# Ranked variants of an antibody Fv against a bacterial ester cyclase

The starting design is a 235-residue antibody Fv, modelled with both its heavy chain (HC) and its light chain (LC) resting against a bacterial ester cyclase.

Starting design: VH: QVQLVQSGAEVKKPGASVKVSCKASGYKFTRNDINWVRQATGQGLEWMGWMIPHNGETGYAQKFQGRVTMTRNTSISTAYMELSSLRSEDTAVYYCARGLGFDAKKKQPQRAVWGQGTTVTVSS VL: QSVLTQPPSVSAAPGQKVTISCSGSSSDIDLNPVYWYQQLPGTAPKLLIYSNKYRPSGIPDRFSGSKSGTSATLGITGLQTGDEADYYCGTNDPSRNKGLVFGGGTKLTVL

Target: MAQADLLTIYRDYLRCLNARRWDELSRFVSDEVVHNGVRLRLSGYRAMLESDTDATPDLQFVPEILIADDRVVSCRLFFRCTPQRAFLGFEPTGGQVSFAEHAFYRFEDGRIAEVWSVIDKEAVREQISDQR

Computed backbone of the complex, before any changes:
């Protein structure tokens, strides 16, 4: 069924991210990928992910909610990590932050072609502020 | 030094409550979640719940839902775990634990830290 | 309920290598970070490995972690008598309010 197929592909994508297998990213992401209205291409999309995960090496992409139809996967991802460099525009305190991301992924030919993502930066800001 | 120091051993009767304290030092208390874990004699580790010091939010293991309350007092950098309706099966060592941190002054990771443990004995 | 399965015991001689396995479902291990803890007799647990393979400061590189599918492995090389301890794997459990779940533990005996 198309729903089950896209969810399987998306879980494999998360495994790829969690293993930092950047050379395999082209299996899951279109070279023409658009992220929040910006044409990043695969190289830009990879650079964004590398930057975020390098700032927070203990970060893991953990799905809490996954729903799909024939073309789109929607998700709530949960993160609990300890930033060691500037992350999401915030300087690290050395403390742990927890936050969610909500995203929609439009697939073409089994690959991510477009992403709409919102990260709960207010949760991060509040936690970092309270940690100072 | 990052440190978690727990309150002393407790002996309780079935049906009573116990409240274990966990005082943090060597870091700003609001920077890391506090987890509570227990271990009965000769048994494995059992996670009880987490508490977020900056806002007091908690998440409890389903087994303890309704019997456990985790709180804190940020002004004295202290976390608390209260377990009610005690049974003999609750006899265990209770630990508080903090995950990994980062020392911003030294620009290096801090170790995860566990308290020394608090023995709670439930007997008639 | 999520279950992490570890062998109850392992043994090896000083200087040898040992591995300790931790098996679970894909929702327990595959997409969740895996942690490893050492508990020396009479002491609180100590974190050895976080996020599958990383060592905290102060943990020697003879301790290693890896993960493949639904299985995680702690490796210990150059065994010392001081390594005799209980070892626990742990991971997040999405169905348990984003909390931790621990394996049953593995007693390492150094003979």
């Amino acid at each position: 069924m198309a729903q089950a197929d896209l969810l399987t592909i998306y879980r494999d994508y998360l495994r790829c991210l969690n293993a930092r297998r950047w050379d395999e990213l082209s299996r899951f992401v279109s070279d023409e990928v658009v992220h929040n209205g910006v044409r990043l291409r695969l190289s830009g999309y990879r650079a964004m992910l590398e930057s975020d995960t390098d700032a927070t090496p203990d970060l893991q992409f953990v799905p809490e909610i996954l729903i799909a139809d024939d073309r789109v996967v929607s998700c709530r991802l949960f993160f609990r990590c300890t930033p060691q460099r500037a992350f999401l525009g915030f300087e690290p305190t050395g403390g742990q932050v927890s936050f969610a991301e909500h995203a929609f992924y439009r697939f073409e030919d089994g690959r991510i072609a477009e992403v709409w993502s919102v990260i709960d930066k207010e949760a991060v800001r509040e936690q970092i502020s309270d940690q100072r | 030094q990052v440190q978690l120091v727990q309150s002393g051993a407790e002996v309780k009767k079935p049906g009573a409550s116990v409240k274990v304290s966990c005082k943090a030092s060597g870091y700003k208390f609001t920077r890391n979640d506090i987890n509570w874990v227990r271990q009965a004699t000769g048994q494995g580790l059992e996670w009880m719940g987490w508490m977020i010091p900056h806002n007091g939010e908690t998440g409890y293991a389903q087994k303890f839902q309704g019997r456990v309350t985790m709180t804190r007092n940020t002004s004295i950098s202290t976390a608390y775990m209260e377990l009610s309706s005690l049974r003999s099966e609750d006899t265990a060592v209770y630990y508080c634990a903090r995950g990994l941190g980062f020392d911003a002054k030294k620009k290096q990771p801090q170790r995860a830290v566990w308290g020394q443990g608090t023995t709670v004995t439930v007997s008639s | 309920q999520s279950v992490l399965t570890q062998p109850p015991s392992v043994s090896a001689a000083p200087g040898q290598k040992v591995t300790i396995s931790c098996s679970g479902s894909s929702s327990d291990i595959d997409l969740n970070p895996v942690y490893w803890y050492q508990q020396l007799p009479g002491t609180a647990p100590k974190l050895l490995i976080y996020s599958n393979k990383y060592r905290p400061s102060g943990i020697p590189d003879r301790f290693s972690g890896s993960k493949s599918g639904t299985s995680a492995t702690l490796g210990i090389t150059g065994l010392q008598t001081g390594d005799e301890a209980d070892y626990y794997c742990g991971t997040n459990d999405p169905s348990r309010n984003k909390g931790l779940v621990f394996g049953g533990g593995t007693k390492l005996t150094v003979l």

All structures and binding outcomes described here are computed predictions, not measurements. Numbering is sequential along each chain and follows no antibody scheme.

HC Lys28, Thr30, Arg31 and His54 gather around the target's C-terminal segment, Glu126 to Arg132, while HC Arg31 and Phe102 hydrogen-bond to the backbone of the target loop containing Gly94 and Gln96. LC Asp30 and Leu31 meet the target helix bearing Arg15, and LC Lys98 reaches target strand residues Glu64 and Phe78. Each step mutates the incumbent, the best design so far, and is compared with it.

## 1. HC Phe102Tyr and Pro109Ile

In CDR-H3, Phe102 lies against target Gln84 and Gly94, while Pro109 has no stable contact. Per the model, the pair probably impairs recognition of the target, and the incumbent stays. The variant cannot be placed reliably, so neither the added hydroxyl nor the replacement of proline can be singled out.

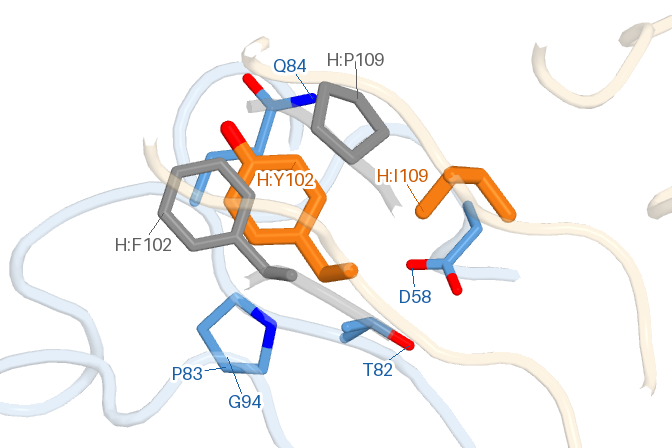
HC Phe102Tyr and Pro109Ile, with old side chains in gray, new ones in orange, and target residues including Thr82, Gln84 and Gly94 in blue. Here and below, any dashes link polar atoms that lie close in one sampled model; the text goes by what most predictions agree on, which may be fewer bonds.

## 2. LC Asp30Gln and Pro33Tyr

In CDR-L1, Asp30 forms a salt bridge with target Arg15, and Pro33 rests on target Gln60. Introduced into this binder, the mutations are a large predicted setback for binding and are dropped. No dependable pose emerges. Neutral glutamine cannot preserve the salt bridge and tyrosine needs much more room than proline, so either could be responsible.

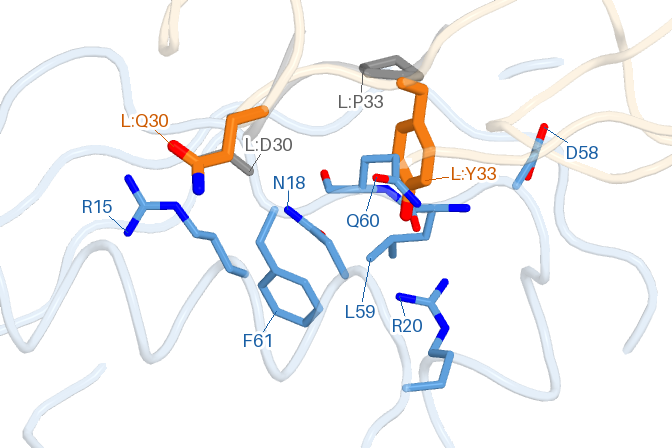
LC Asp30Gln and Pro33Tyr, overlaid on the incumbent's pose, with target Arg15, Asp58 and Gln60.

## 3. HC Lys28Tyr

Lys28 in CDR-H1 contacts target Gln131 and Arg132 and hydrogen-bonds to the latter's backbone. The computed outcome of Lys28Tyr for engagement of the target is a loss, so lysine stays. The new contacts are uncertain, but a rigid ring may be unable to reach the backbone as the flexible amine does.

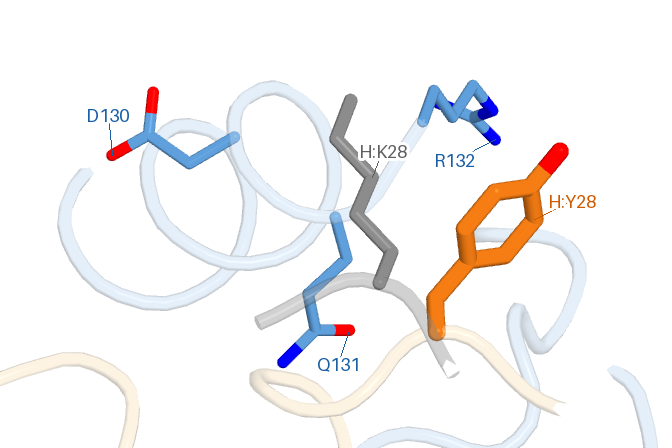
HC Lys28Tyr with target Asp130, Gln131 and Arg132.

## 4. HC Arg31Thr

Arg31 in CDR-H1 touches target Gly95 and Gln131, pairs backbone to backbone with target Gln96, and hydrogen-bonds through its side chain to the Gln131 backbone. Per the model, threonine probably impairs recognition severely, and it is rejected. The pose is unresolved; threonine is plausibly too short to span the target's loop and C-terminal helix.

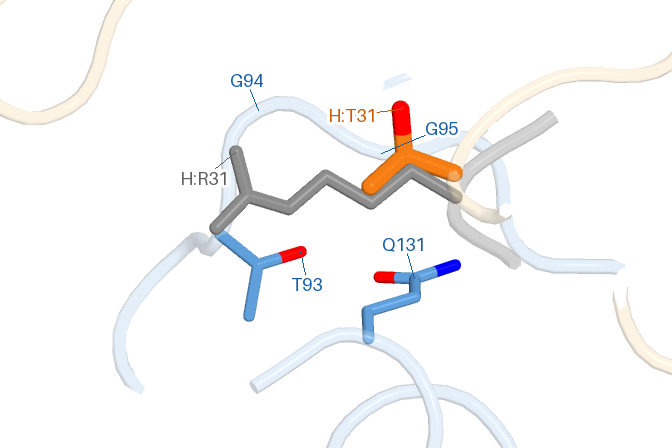
HC Arg31Thr with target Thr93, Gly94, Gly95 and Gln131.

## 5. LC Asn52Thr and Lys98Tyr

Asn52 in CDR-L2 grazes target Gln60. Lys98 in CDR-L3 forms a salt bridge with target Glu64 and lies on Phe78, near the target's similarly charged Arg76. Together the mutations are a predicted setback for binding and are not kept. With no reliable placement, one tentative reading is that the salt bridge is worth more than relief from the nearby positive charge.

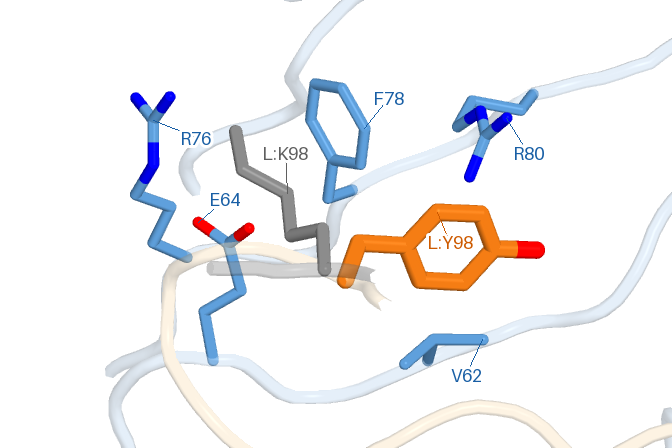
LC Lys98Tyr with target Glu64, Arg76 and Phe78.

## 6. HC Asn32Ser

Asn32 in CDR-H1 makes only marginal contact with target Gln96. For engagement of the target, the modelled outcome of Asn32Ser is a loss, and the incumbent stands. The variant has no trustworthy pose, and so light an original contact does not explain the result.

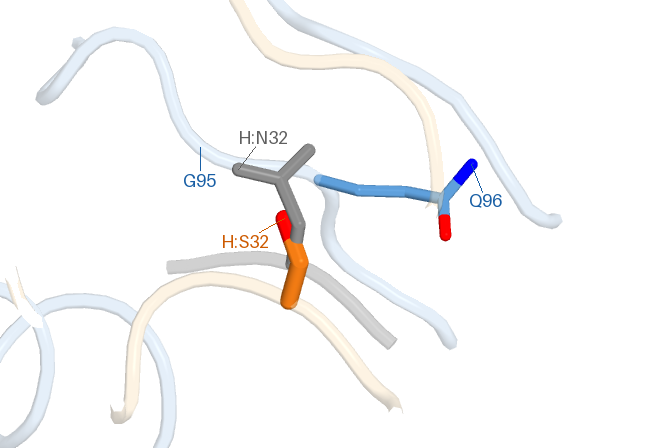
HC Asn32Ser with target Gly95 and Gln96.

## 7. HC Arg31Thr and LC Asn32Ile

HC Arg31 spans target Gly95 and Gln131, while LC Asn32 in CDR-L1 brushes target Val62. The model indicates that this pair probably impairs recognition greatly, and it is discarded. No new contacts can be assigned. Arg31Thr alone gives a large loss in step 4 and could account for this one, which the isoleucine does not rescue.

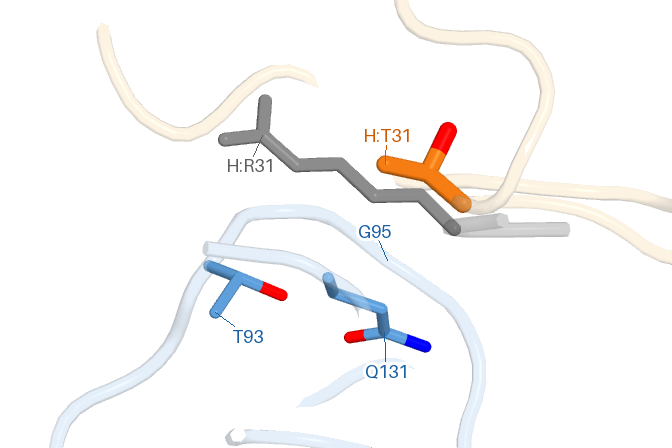
HC Arg31Thr with target Thr93, Gly95 and Gln131.

## 8. HC Ala104Glu and LC Lys98Pro

HC Ala104 in CDR-H3 just reaches target Thr93, and LC Lys98 pairs with target Glu64. In this binder, the mutations are an expected setback for binding, so neither is retained. The geometry is uncertain. Proline removes the charge and may distort CDR-L3, though the new glutamate could also contribute.

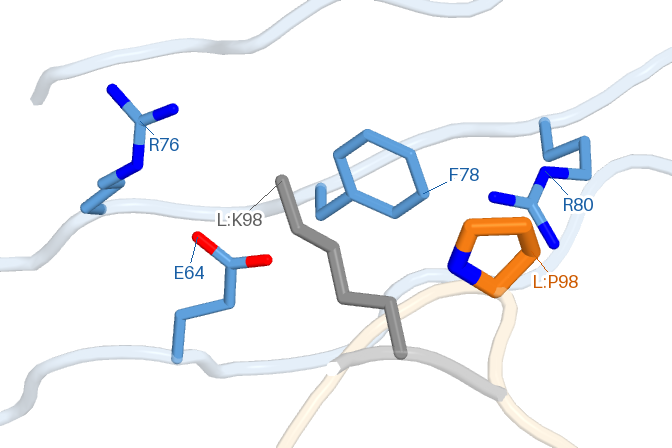
LC Lys98Pro, superimposed on the incumbent's pose, with target Glu64, Arg76, Phe78 and Arg80.

## 9. HC His54Tyr and LC Lys98Met

HC His54 in CDR-H2 sits against target helix residues Glu126, Gln127 and Asp130; LC Lys98 contacts target Glu64 and Phe78. The predicted outcome for engagement is a loss, leaving the incumbent in place. The variant lacks a dependable pose. Methionine approximates lysine's shape without its charge, again suggesting a role for the salt bridge, but the larger ring at HC 54 is an equally open explanation.

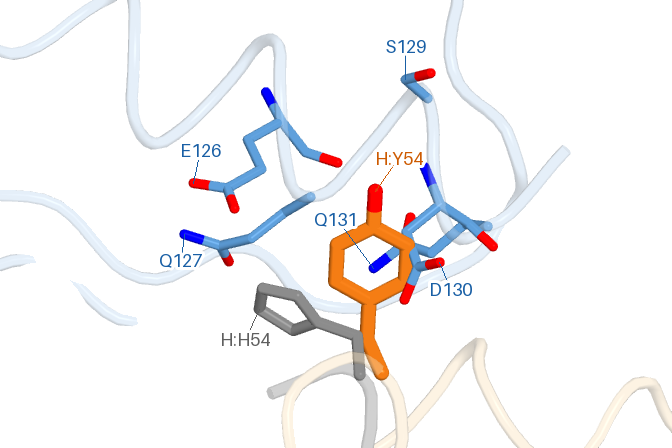
HC His54Tyr, overlaid on the incumbent's pose, with target Glu126, Gln127 and Asp130.

## 10. HC Ala104Leu and Pro109Met

In CDR-H3, Ala104 skims target Thr93 and Pro109 has no lasting contact. Per the model, these mutations probably enhance recognition greatly, and the variant becomes the incumbent.

Leu104 now covers target Pro92, Thr93 and Gly94, and Met109 meets target Thr82, although HC Asp33 loses a hydrogen bond to target Gln96. The longer nonpolar side chains likely fill space against the proline ring and threonine methyl groups. Their separate contributions are unknown.

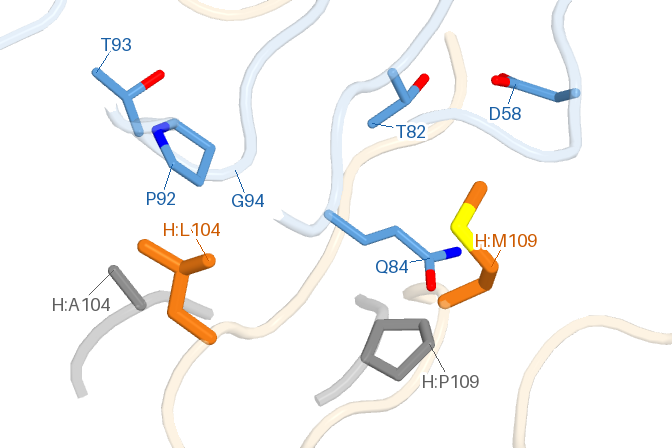
HC Ala104Leu and Pro109Met with target Thr82, Pro92, Thr93 and Gly94.

## 11. HC Gly99Glu and Leu100Phe

Both CDR-H3 residues lightly touch target Gln96, and Leu100 also grazes target Thr82. Introduced into the new incumbent, the pair is a major predicted setback for binding and is dropped. Glu99 still scarcely reaches Gln96, while Phe100 lies against target Asp58. These contacts do not explain the loss; the added bulk may strain the loop.

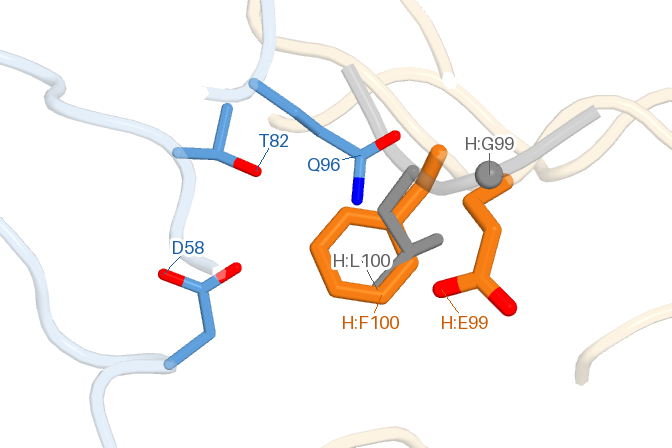
HC Gly99Glu and Leu100Phe with target Asp58, Thr82 and Gln96.

## 12. HC Leu104Tyr and LC Pro33Tyr

HC Leu104 covers target Pro92 to Gly94, and LC Pro33 rests on target Gln60. The computed outcome for engagement is a large loss, so the incumbent stays.

HC Tyr104 keeps those contacts and adds target Gln84. LC Tyr33 lies along target Asp58 to Gln60 and hydrogen-bonds to the target's Arg20 and its backbone at Pro57 and Leu59. However, LC Leu31 leaves target Leu14, and LC Arg96 approaches the like charge of target Arg76. Accommodating the rings may shift the light chain, at a cost that outweighs the added contacts.

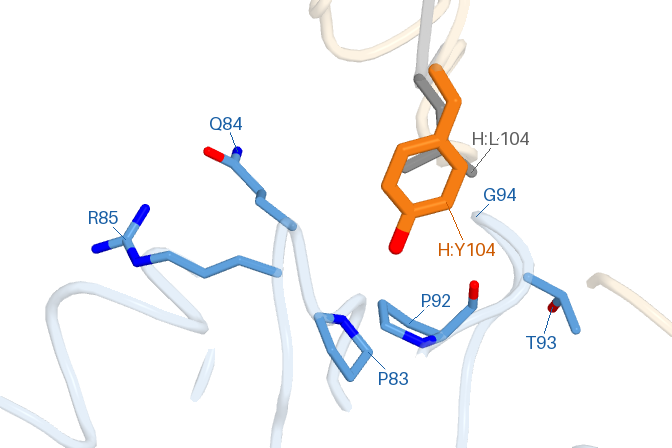
HC Leu104Tyr with target Gln84, Pro92, Thr93 and Gly94.

## 13. LC Asp28Ile

Asp28 in CDR-L1 has no persistent target contact. According to the model, Asp28Ile probably enhances recognition, and it is carried forward.

Ile28 has no persistent contact either. Elsewhere, LC Ser51 gains a hydrogen bond to the target Asp58 backbone, LC Asn52 gains one to target Gln60, and HC Lys28 settles against target Arg132, while the HC Asp33 backbone loses its bond to target Gln96. The effect appears indirect, perhaps through loop shape or the removal of a charge.

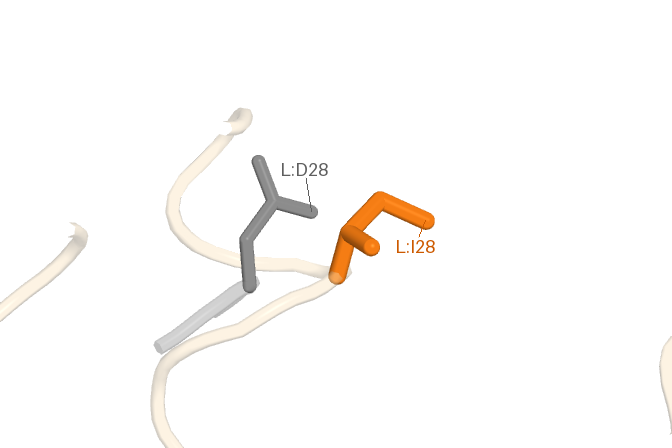
LC Asp28Ile, with no target residue near enough to be drawn.

## 14. HC Arg31Leu and LC Pro94Trp

HC Arg31 here contacts target Thr93, Gly95, Gln96 and Gln131; LC Pro94 in CDR-L3 brushes target Glu64. In this binder, the mutations are a large modelled setback for binding and are rejected.

HC Leu31 retains the packing and the backbone pairing but loses the hydrogen bond to the Gln131 backbone. LC Trp94 spreads over target Val62, Glu64 and Phe78, HC Trp50 meets target Arg80, and HC Asp33 regains its backbone bond to Gln96. Losing arginine's polar tip is a likely cause, consistent with step 4, although the tryptophan may share responsibility.

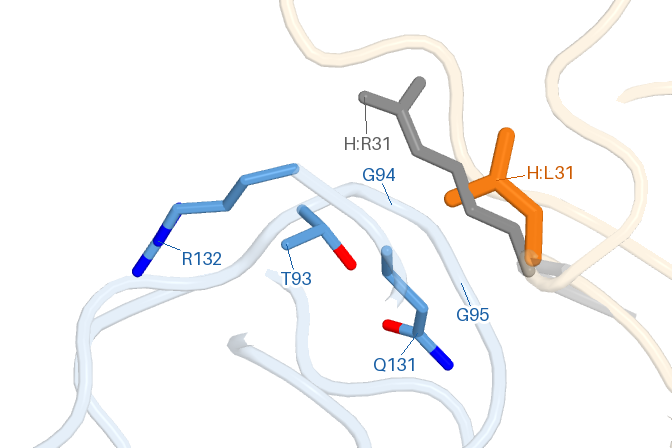
HC Arg31Leu with target Thr93, Gly95 and Gln131.

## 15. HC Arg111Ser and LC Tyr54Leu

HC Arg111 in CDR-H3 makes no stable contact, and LC Tyr54 in CDR-L2 only skims target Pro57. The predicted outcome for engagement is an improvement, and both mutations enter the incumbent.

LC Leu54 now sits on Pro57, and LC Ser51 moves its hydrogen bond from the target's Asp58 backbone to Gln60. Leucine may fit the proline ring more closely. HC Ser111 gains no stable contact, but removing the arginine could help indirectly.

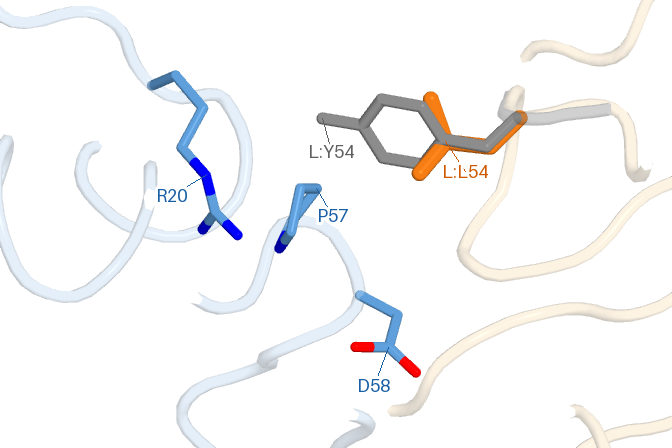
LC Tyr54Leu with target Arg20, Pro57 and Asp58.

## 16. HC Arg31Phe and Leu104Tyr

Arg31 links target Gly95 and Gln96 with Gln131, while Leu104 lies on target Pro92 and Thr93. Per the model, the pair probably impairs recognition severely, and the incumbent is kept.

Phe31 preserves the packing and the Gln96 pairing, and its backbone bonds to target Gln131, but its ring cannot replace arginine's bond to that residue's backbone. Tyr104 contacts only target Thr93. Both the missing side-chain bond and the lost Pro92 contact may contribute.

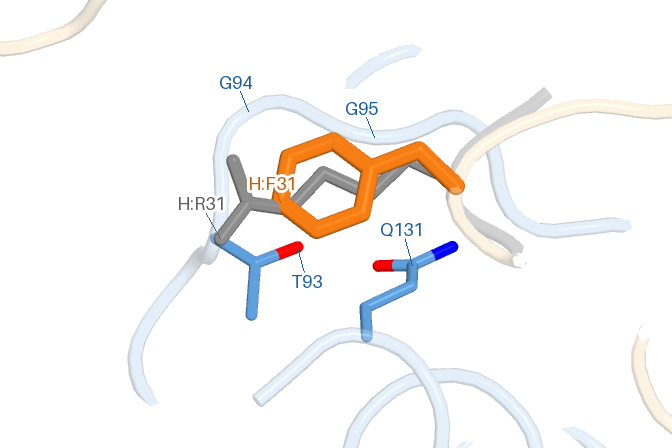
HC Arg31Phe with target Thr93, Gly94, Gly95 and Gln131.

## The top-ranked design

The step 15 variant ranks highest, carrying HC Ala104Leu, Pro109Met and Arg111Ser with LC Asp28Ile and Tyr54Leu. Its predicted binding is far better than that of the start, and its interface is modelled with confidence.

Final design: VH: QVQLVQSGAEVKKPGASVKVSCKASGYKFTRNDINWVRQATGQGLEWMGWMIPHNGETGYAQKFQGRVTMTRNTSISTAYMELSSLRSEDTAVYYCARGLGFDLKKKQMQSAVWGQGTTVTVSS VL: QSVLTQPPSVSAAPGQKVTISCSGSSSIIDLNPVYWYQQLPGTAPKLLIYSNKLRPSGIPDRFSGSKSGTSATLGITGLQTGDEADYYCGTNDPSRNKGLVFGGGTKLTVL

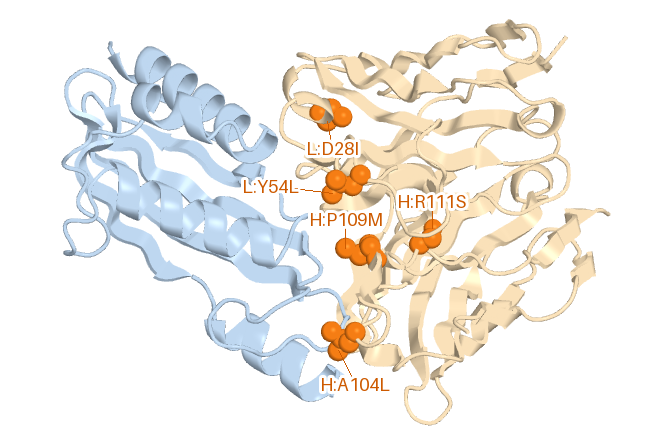
The whole final complex, with the target in pale blue, the binder in pale orange and side chains that differ from the start as orange spheres.

## What the predictions favor

At the target's C-terminal segment, the predictions favor polar side chains that donate hydrogen bonds. Single mutations support the long basic residues HC Arg31 and, less strongly, Lys28, both of which reach the target backbone. HC Thr30 and His54 add bonds to target Asp130, and asparagine is preferred to serine at HC 32.

On the target's loops, they favor moderately sized nonpolar side chains: HC Leu104 on Pro92 and Thr93, HC Met109 on Thr82, and LC Leu54 on Pro57. HC Phe102 holds target Gln84 and Gly94, while LC Pro33, Ser51 and Asn52 surround target Gln60. Complementary charges pair LC Asp30 with target Arg15 and LC Lys98 with target Glu64. These preferences rest on modelled contacts and paired mutations, so each is less certain. Away from direct contact, isoleucine is favored over aspartate at LC 28.

The clearest change to avoid is replacing HC Arg31. Variants that remove either LC salt bridge, place tyrosine at LC 33 or HC 104, or enlarge HC 99 and 100 together also rank lower, even where they add contacts.